# Tuning a minibinder against a RusA family nuclease

The target, a *Streptomyces* RusA family crossover junction endodeoxyribonuclease: MGRGAIDANRPVLHWYCLAMATLPWECVVHGVPASLQSKGSTRARWKAAVSAAATSQWPAGEVPLAVPVQVTITYFFEGSALDVDNMLKPIQDALIGIVLEDDKHVTDVRGAKRDLANAFIVKGMSRVMADGFISNGPFVHIKIDLAPDHKELP

The starting binder, 86 residues long: MVRVILTVIKYPGGKYLVIINKPTEKGERFVVRIASKKLADEVIDLHEKAAEEYGYIEDGDIIADMSEELADKLVEKALEILREPD

The two are predicted to dock like this:
């Protein structure tokens, strides 16, 4: 029984070209990220907020990325913050099916947290990041770019 | 002459978003903080006093042209102010 394969004859170059046109991609999600250790309802609400923001920012009609990528997640916090590693998984999970085809494509992850009580030096501030600061509250900035050359170690 | 842009956005609750944009040979350099009125006013005063001839307001932006040397000093002093505990 043969199934119609929508992508049976699509060239690999087409997917590569789409990834080049959409990257780097940035998104801001307002609020306090849920920890991997949070209650399920708290995690679900946060994931929904991430997914909604990503859907709003992802170009209409674009397919999720299926090429190697690096993901940078920066939490700008007020007061205290969770451990950086505990926020990463829920955020990445929320991008699957929207921005990322599968999290196996993420070869590099960088997490950071920054206290909004500090002054920051930013090289080339995007409108997306500026919108985060303008919101006057905690937010998470997500940036996705093509993965580094596999021959270059961090 | 370089153009240093100061953006100050007032929020309810006495907070201000302060952004200083200085062009460099390698692009633009931004110093950003959410600050009290006291620190925001200090940066506004610093920026105005550093302007050689012309400082003016444009949609919440304060634009001042100055020498690159003076712009470097301004950014360093502004960073010192904006790093104070608030």
């Amino acid at each position: 029984m043969g199934r119609g394969a929508i992508d049976a004859n699509r060239p690999v170059l087409h997917w590569y070209c789409l990834a080049m046109a959409t990257l780097p991609w940035e998104c801001v999600v307002h609020g306090v990220p849920a920890s991997l250790q949070s209650k399920g309802s708290t995690r679900a609400r946060w994931k929904a907020a991430v997914s909604a923001a990503a859907t709003s920012q992802w170009p209409a009609g674009e397919v999720p990325l299926a090429v190697p990528v690096q993901v940078t997640i920066t939490y700008f916090f007020e007061g205290s913050a969770l451990d950086v590693d505990n926020m990463l998984k829920p955020i990445q999970d929320a991008l699957i099916g929207i921005v990322l085809e599968d999290d196996k494509h993420v070869t590099d992850v960088r997490g950071a947290k920054r206290d909004l009580a500090n002054a920051f030096i930013v090289k080339g501030m995007s409108r997306v990041m500026a919108d985060g600061f303008i919101s006057n509250g905690p937010f998470v900035h997500i940036k996705i770019d093509l993965a580094p050359d596999h021959k270059e170690l961090p | 002459m370089v153009r240093v842009i100061l953006t100050v956005i007032k929020y309810p609750g006495g907070k201000y978003l302060v952004i200083i944009n200085k062009p460099t040979e390698k692009g633009e350099r931004f110093v950003v903080r959410i600050a009290s009125k006291k620190l925001a006013d200090e940066v506004i005063d610093l920026h105005e006093k550093a302007a050689e001839e012309y400082g003016y307001i444009e949609d919440g932006d304060i634009i001042a042209d100055m020498s690159e040397e003076l712009a470097d000093k301004l950014v360093e002093k502004a960073l010192e102010i904006l790093r104070e505990p608030d």

The site combines a target strand, Phe120 to Lys123, with its flanking loops and a hydrophobic patch on a helix, Phe133 and Ile134. The binder's third strand lies along the target strand, where binder Glu28, Phe30 and Val32 form backbone hydrogen bonds with target Gly124, Val122 and Phe120, respectively. The binder's first two strands cover the patch, and its second helix meets target Ile121.

All structures and binding effects here are computer predictions, not measurements. Each trial makes one mutation in the incumbent, the best binder so far.

## 1. What does arginine do in place of Val31?

The calculation disfavors it. Val31, on the binder's third strand, only grazes target Phe120 and Ile121, and the arginine variant has no reliable modelled pose. Such light contacts do not explain the result, though valine's preference for strands may matter.

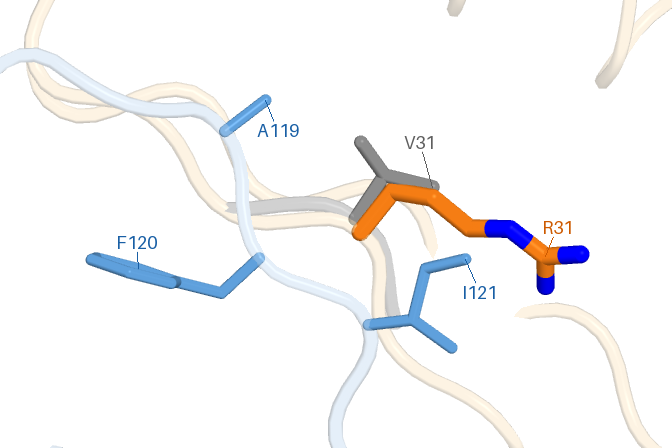
Arginine (orange) in place of binder Val31 (gray), with target Ala119, Phe120 and Ile121 (blue). The close-ups each come from a single predicted structure, whose polar contacts are dashed; the text counts only contacts that most of the models share.

## 2. How does arginine fare in place of Lys15?

This mutation is favored and joins the incumbent. Lys15, on the binder's second strand, forms a salt bridge with target Glu78. Arginine keeps it and adds a hydrogen bond to target Asn136, probably because its broad guanidinium group can serve both partners at once.

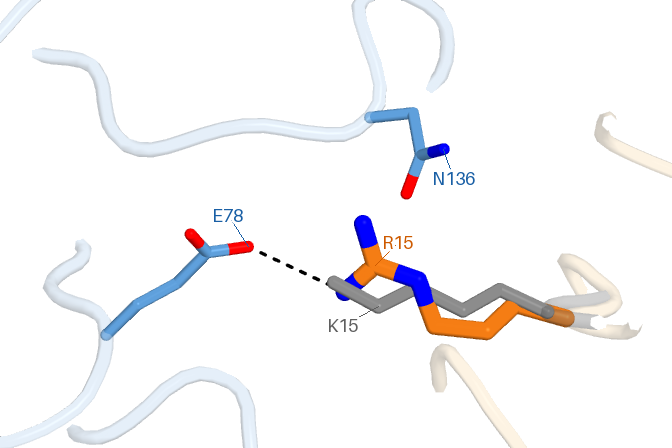
Arginine in place of Lys15, with target Glu78 and Asn136.

## 3. What about serine in place of Val32?

Serine is strongly disfavored. Binder Val32 pairs its backbone with target Phe120 and rests against target Met125 and Phe133. The variant cannot be placed with confidence, which suggests that a small polar side chain supports neither the hydrophobic packing nor the strand as well.

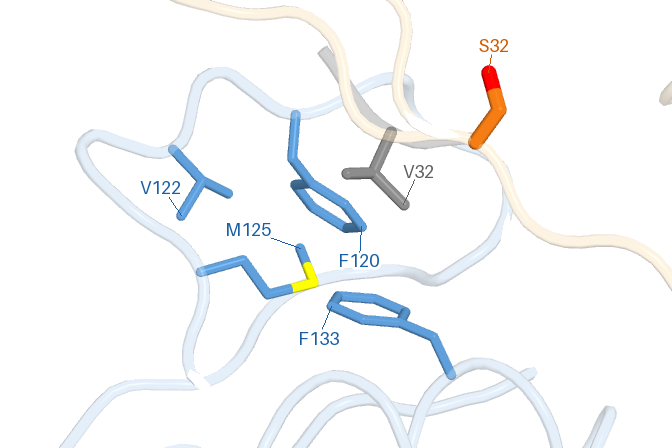
Serine in place of Val32, with target Phe120, Val122, Met125 and Phe133.

## 4. What happens with tryptophan in place of Arg33?

The calculation comes down heavily against it. Arg33, on the binder's third strand, hydrogen-bonds to the backbone of target Ala117 and lies against Asn118 and Ala119 in the same loop. Tryptophan yields no trustworthy pose; its rigid rings may fit this loop poorly.

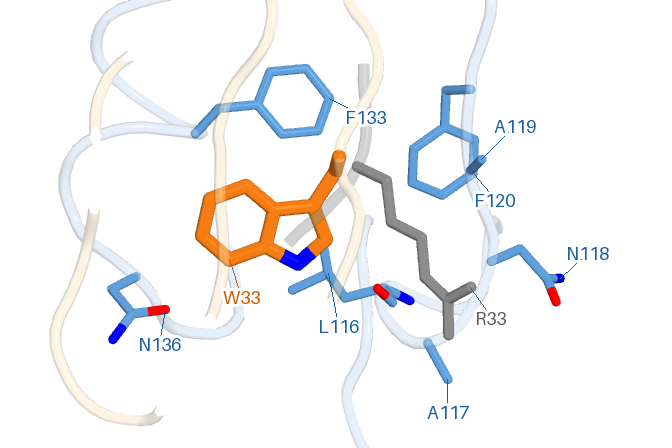
Tryptophan in place of Arg33, with target Leu116 to Phe120, Phe133 and Asn136.

## 5. How does valine do in place of Leu79?

Valine is disfavored, so leucine stays. Leu79 reaches from the binder's second helix to target Ile121. The variant's placement is uncertain, but valine is shorter and less suited to helices, and either property could be responsible.

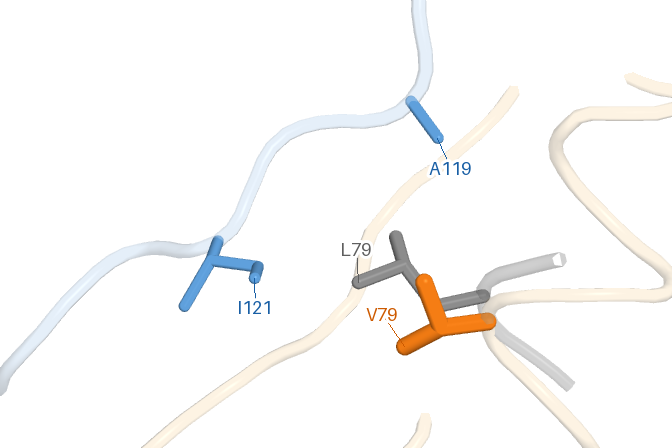
Valine in place of Leu79, with target Ala119 and Ile121.

## 6. What comes of isoleucine in place of Leu17?

The calculation favors the incumbent. Leu17, on the binder's second strand, nestles against target Phe133 and Ile134, while isoleucine gives no dependable complex. The two side chains match in size and are similarly hydrophobic, so the position of the branch probably matters.

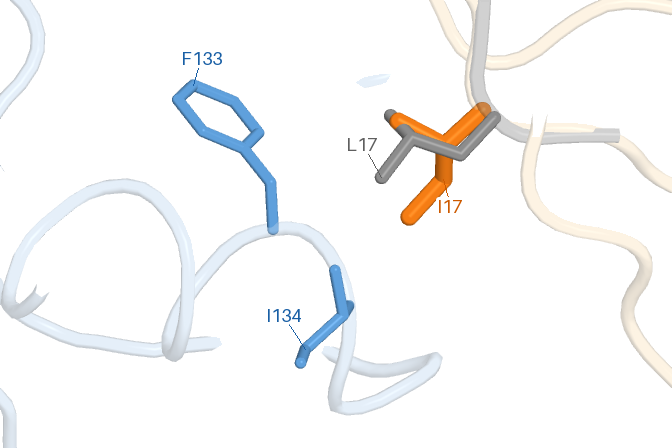
Isoleucine in place of Leu17, with target Phe133 and Ile134.

## 7. What does tryptophan do in place of Phe30?

It is disfavored. Binder Phe30 pairs its backbone with target Val122 and covers target Gly124 and Met125. No convincing pose emerges with tryptophan, whose larger ring system may be harder to seat in this version of the binder.

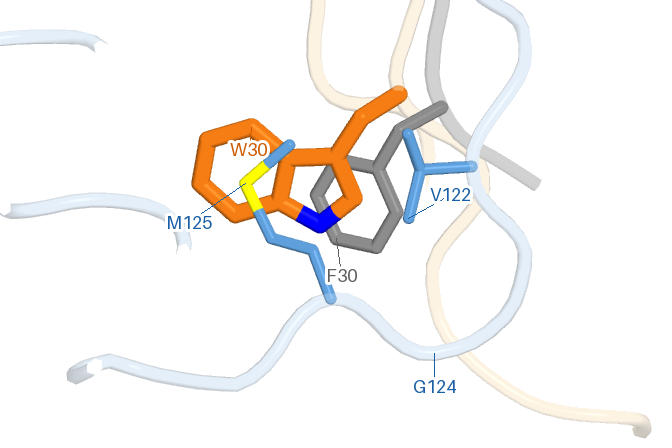
Tryptophan in place of Phe30, with target Val122, Gly124 and Met125.

## 8. How does tyrosine fare in place of Leu17?

Tyrosine is disfavored by a wide margin. Leucine's contacts with target Phe133 and Ile134 give way to an uncertain pose. A bulky ring tipped with a hydroxyl plausibly has the wrong shape and polarity for this patch.

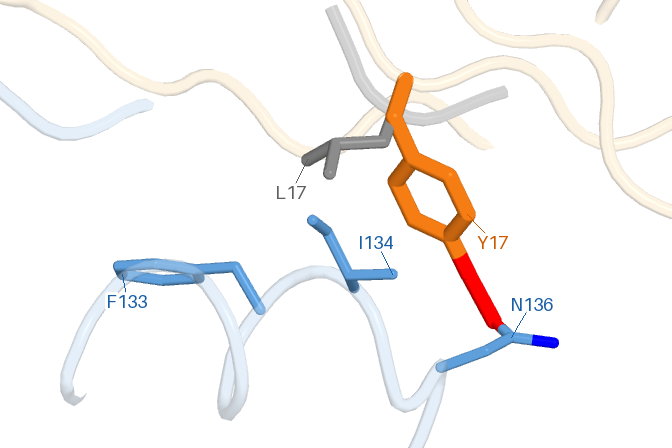
Tyrosine in place of Leu17, with target Phe133, Ile134 and Asn136.

## 9. What about tryptophan in place of Leu79?

The calculation favors it, and Trp79 is carried forward alongside Arg15. Where leucine meets only target Ile121, tryptophan spans target Ala119, Phe120 and Ile121. The pose shifts, and binder Val32 gains packing against target Phe120. Broader coverage of the target strand is a likely reason for the gain.

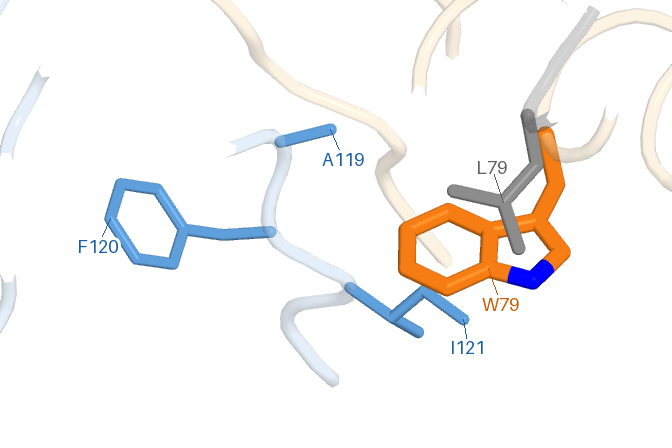
Tryptophan in place of Leu79, with target Ala119, Phe120 and Ile121.

## 10. With Trp79 present, what does tyrosine do in place of Leu17?

Again it is strongly disfavored. Leucine sits against target Phe133 and Ile134, and tyrosine still produces no reliable arrangement. The mutation on the binder's helix apparently leaves this patch just as selective.

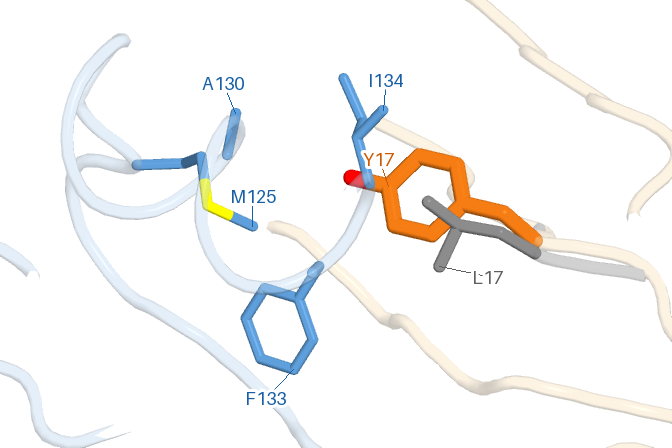
Tyrosine in place of Leu17, with target Met125, Ala130, Phe133 and Ile134.

## 11. What happens with glutamate in place of Arg33?

The incumbent is favored by far. Arginine engages the target loop from Ala117 to Ala119, whereas glutamate leaves the pose unresolved. Glutamate both shortens the side chain and reverses its charge, and either could be the problem.

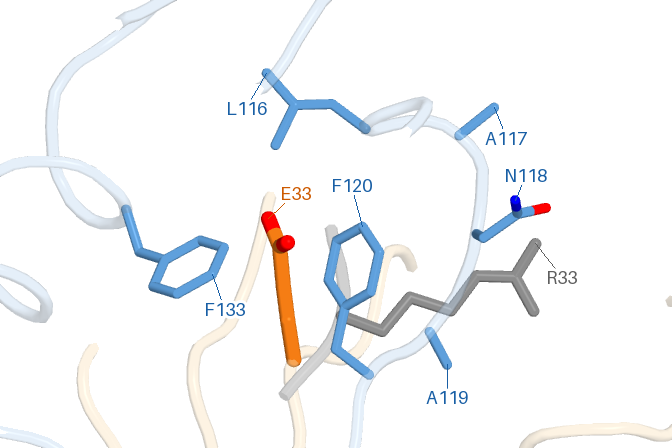
Glutamate in place of Arg33, with target Leu116 to Phe120 and Phe133.

## 12. How does lysine do in place of Arg33?

Lysine is favored and enters the incumbent. It keeps the packing against target Asn118 and Ala119 but drops the hydrogen bond to target Ala117, so that bond appears dispensable. The variants here suggest a preference for a long, flexible, positive side chain, though the contacts do not explain why lysine beats arginine.

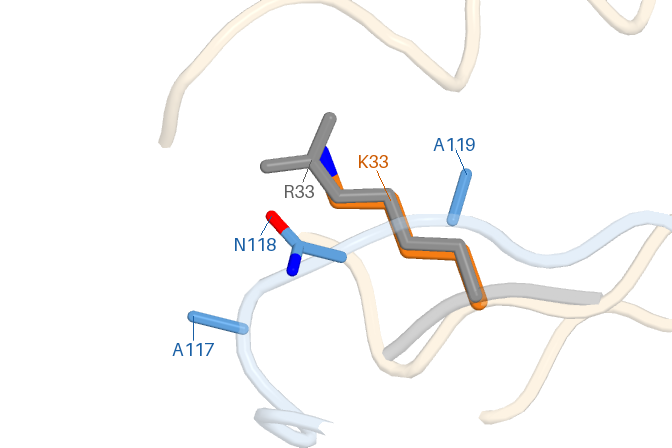
Lysine in place of Arg33, with target Ala117, Asn118 and Ala119.

## 13. What comes of lysine in place of Arg83?

The calculation is essentially indifferent, and Arg83 stays. Either residue, on the binder's second helix, merely brushes target Ala119, which may be why the swap matters little. Elsewhere in this variant, binder Arg29 comes close to another positive charge, target Lys123.

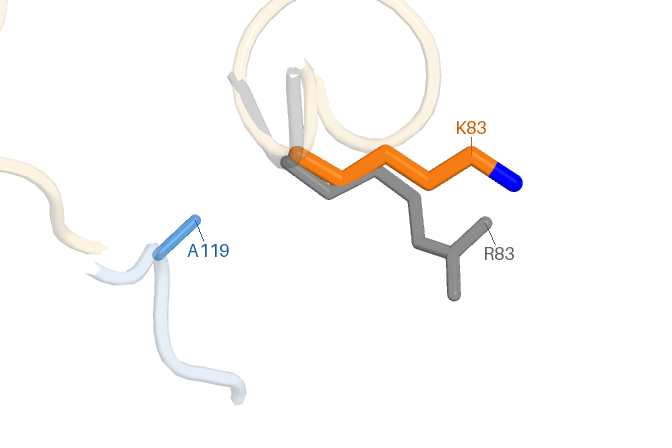
Lysine in place of Arg83, with target Ala119 and the old binder laid onto the new pose.

## 14. With Trp79 and Lys33 present, how does tryptophan fare in place of Phe30?

This time the two are about level, and Phe30 is retained. Tryptophan preserves the backbone bond to target Val122 and the contacts with target Gly124 and Met125. It loses the packing that phenylalanine now makes against Val122, and binder Ile19 loses touch with Met125. Compared with trial 7, this suggests that a mutation's cost depends on the rest of the binder.

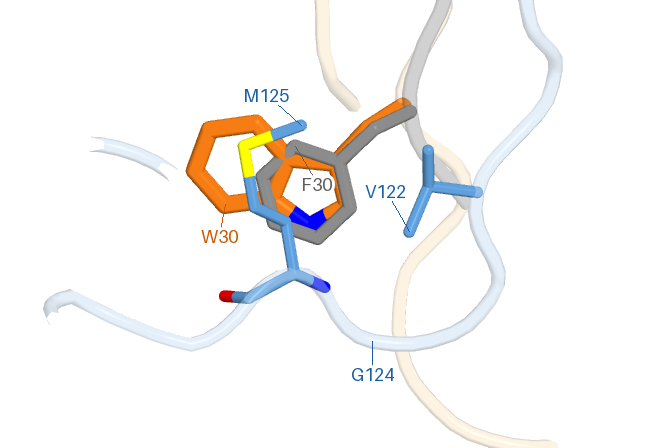
Tryptophan in place of Phe30, with target Val122, Gly124 and Met125.

## 15. What does leucine do in place of Tyr11?

The calculation favors leucine, giving a new incumbent. Tyr11, on the binder's first strand, hydrogen-bonds to the backbone of target Phe133 and Ile134. Leucine gives up those bonds but keeps the packing against target Ile134 and Asn136. As the pose shifts, binder Pro12 gains a backbone hydrogen bond to Asn136 and binder Ile34 meets target Phe133, which may more than repay the loss.

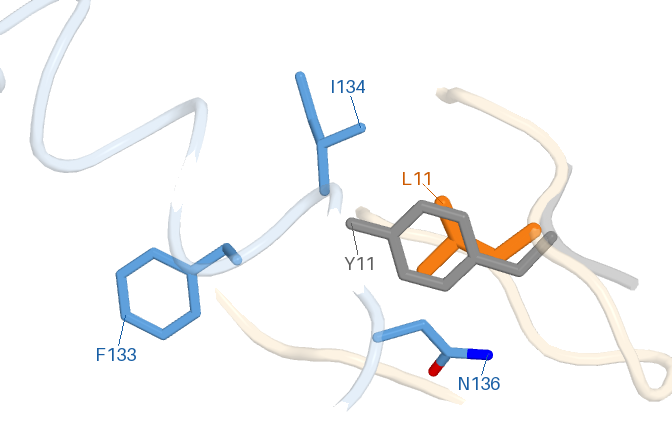
Leucine in place of Tyr11, with target Phe133, Ile134 and Asn136 and the old binder laid onto the new pose.

## 16. What about leucine back in place of Trp79?

Neither is clearly favored, so Trp79 remains. Leucine touches only target Ile121, giving up Ala119 and Phe120. The pose shifts: binder Val32 and Ile34 lose their packing against target Phe120 and Phe133, respectively, while binder Lys33 gains a hydrogen bond to the backbone of target Ala117. That bond may offset the lost packing.

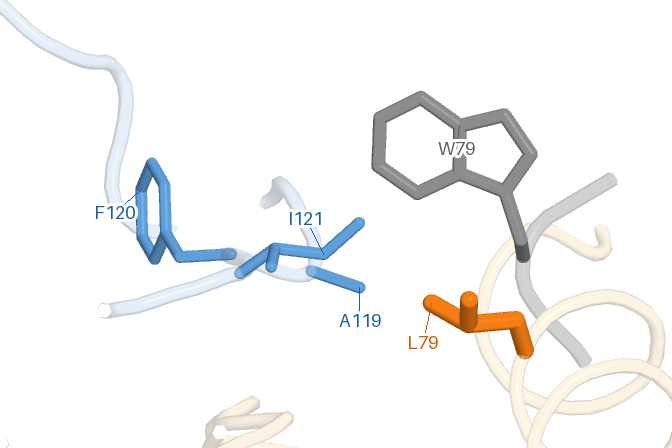
Leucine in place of Trp79, with target Ala119, Phe120 and Ile121.

## 17. What happens with glutamate in place of Arg29?

Glutamate is favored and is kept. Both residues, on the binder's third strand, lie against target Ile121, and binder Phe30 and Val32 actually lose packing against target Val122 and Phe120. The contacts therefore do not explain the gain. Relief of repulsion from target Lys123 is plausible, although no salt bridge appears.

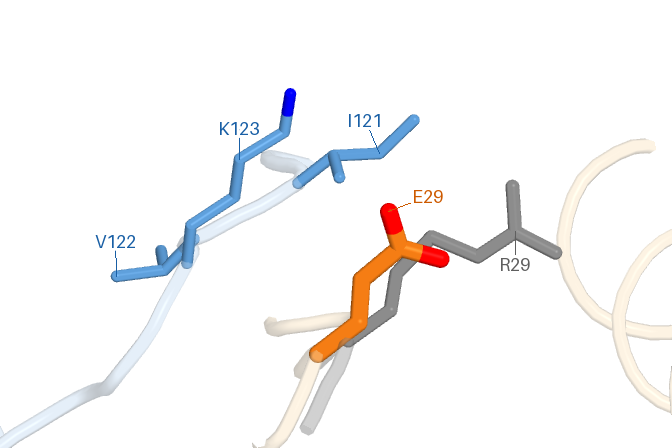
Glutamate in place of Arg29, with target Ile121, Val122 and Lys123.

## What this target wants from a binder

The best design overall: MVRVILTVIKLPGGRYLVIINKPTEKGEEFVVKIASKKLADEVIDLHEKAAEEYGYIEDGDIIADMSEELADKLVEKAWEILREPD

It carries Leu11, Arg15, Glu29, Lys33 and Trp79. The calculation strongly favors it over the start and models its interface with confidence.

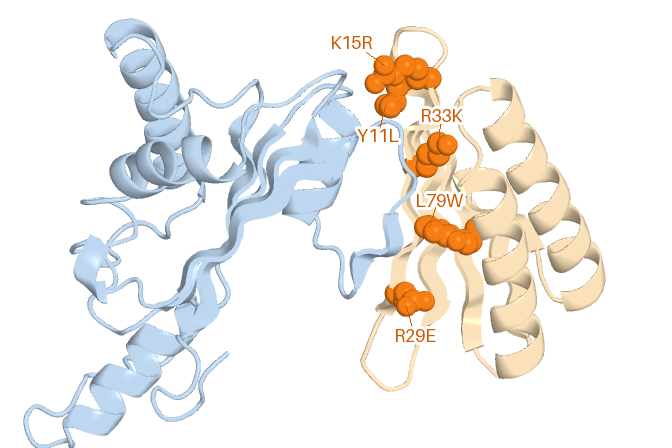
The final complex, with the target pale blue, the binder pale orange and side chains that differ from the start as orange spheres.

The predictions favor a binder strand that pairs with the target's backbone through binder positions 28, 30 and 32, with phenylalanine at 30 and valine at 31 and 32. Along that strand, they prefer glutamate to arginine at 29 and a flexible positive residue at 33, with lysine the best tried.

Over the target's Phe133 and Ile134 patch, the favored design places aliphatic side chains: binder Ile9, Leu11 and Leu17. Beside them, binder Arg15 links target Glu78 and Asn136. Binder position 79 calls for a hydrophobic residue that reaches target Ile121, though tryptophan's advantage over leucine depends on context.

The predictions argue most strongly against tyrosine at binder position 17, serine at 32, and tryptophan or glutamate at 33. They also disfavor isoleucine at 17, arginine at 31 and valine at 79, while tryptophan at 30 is neutral at best.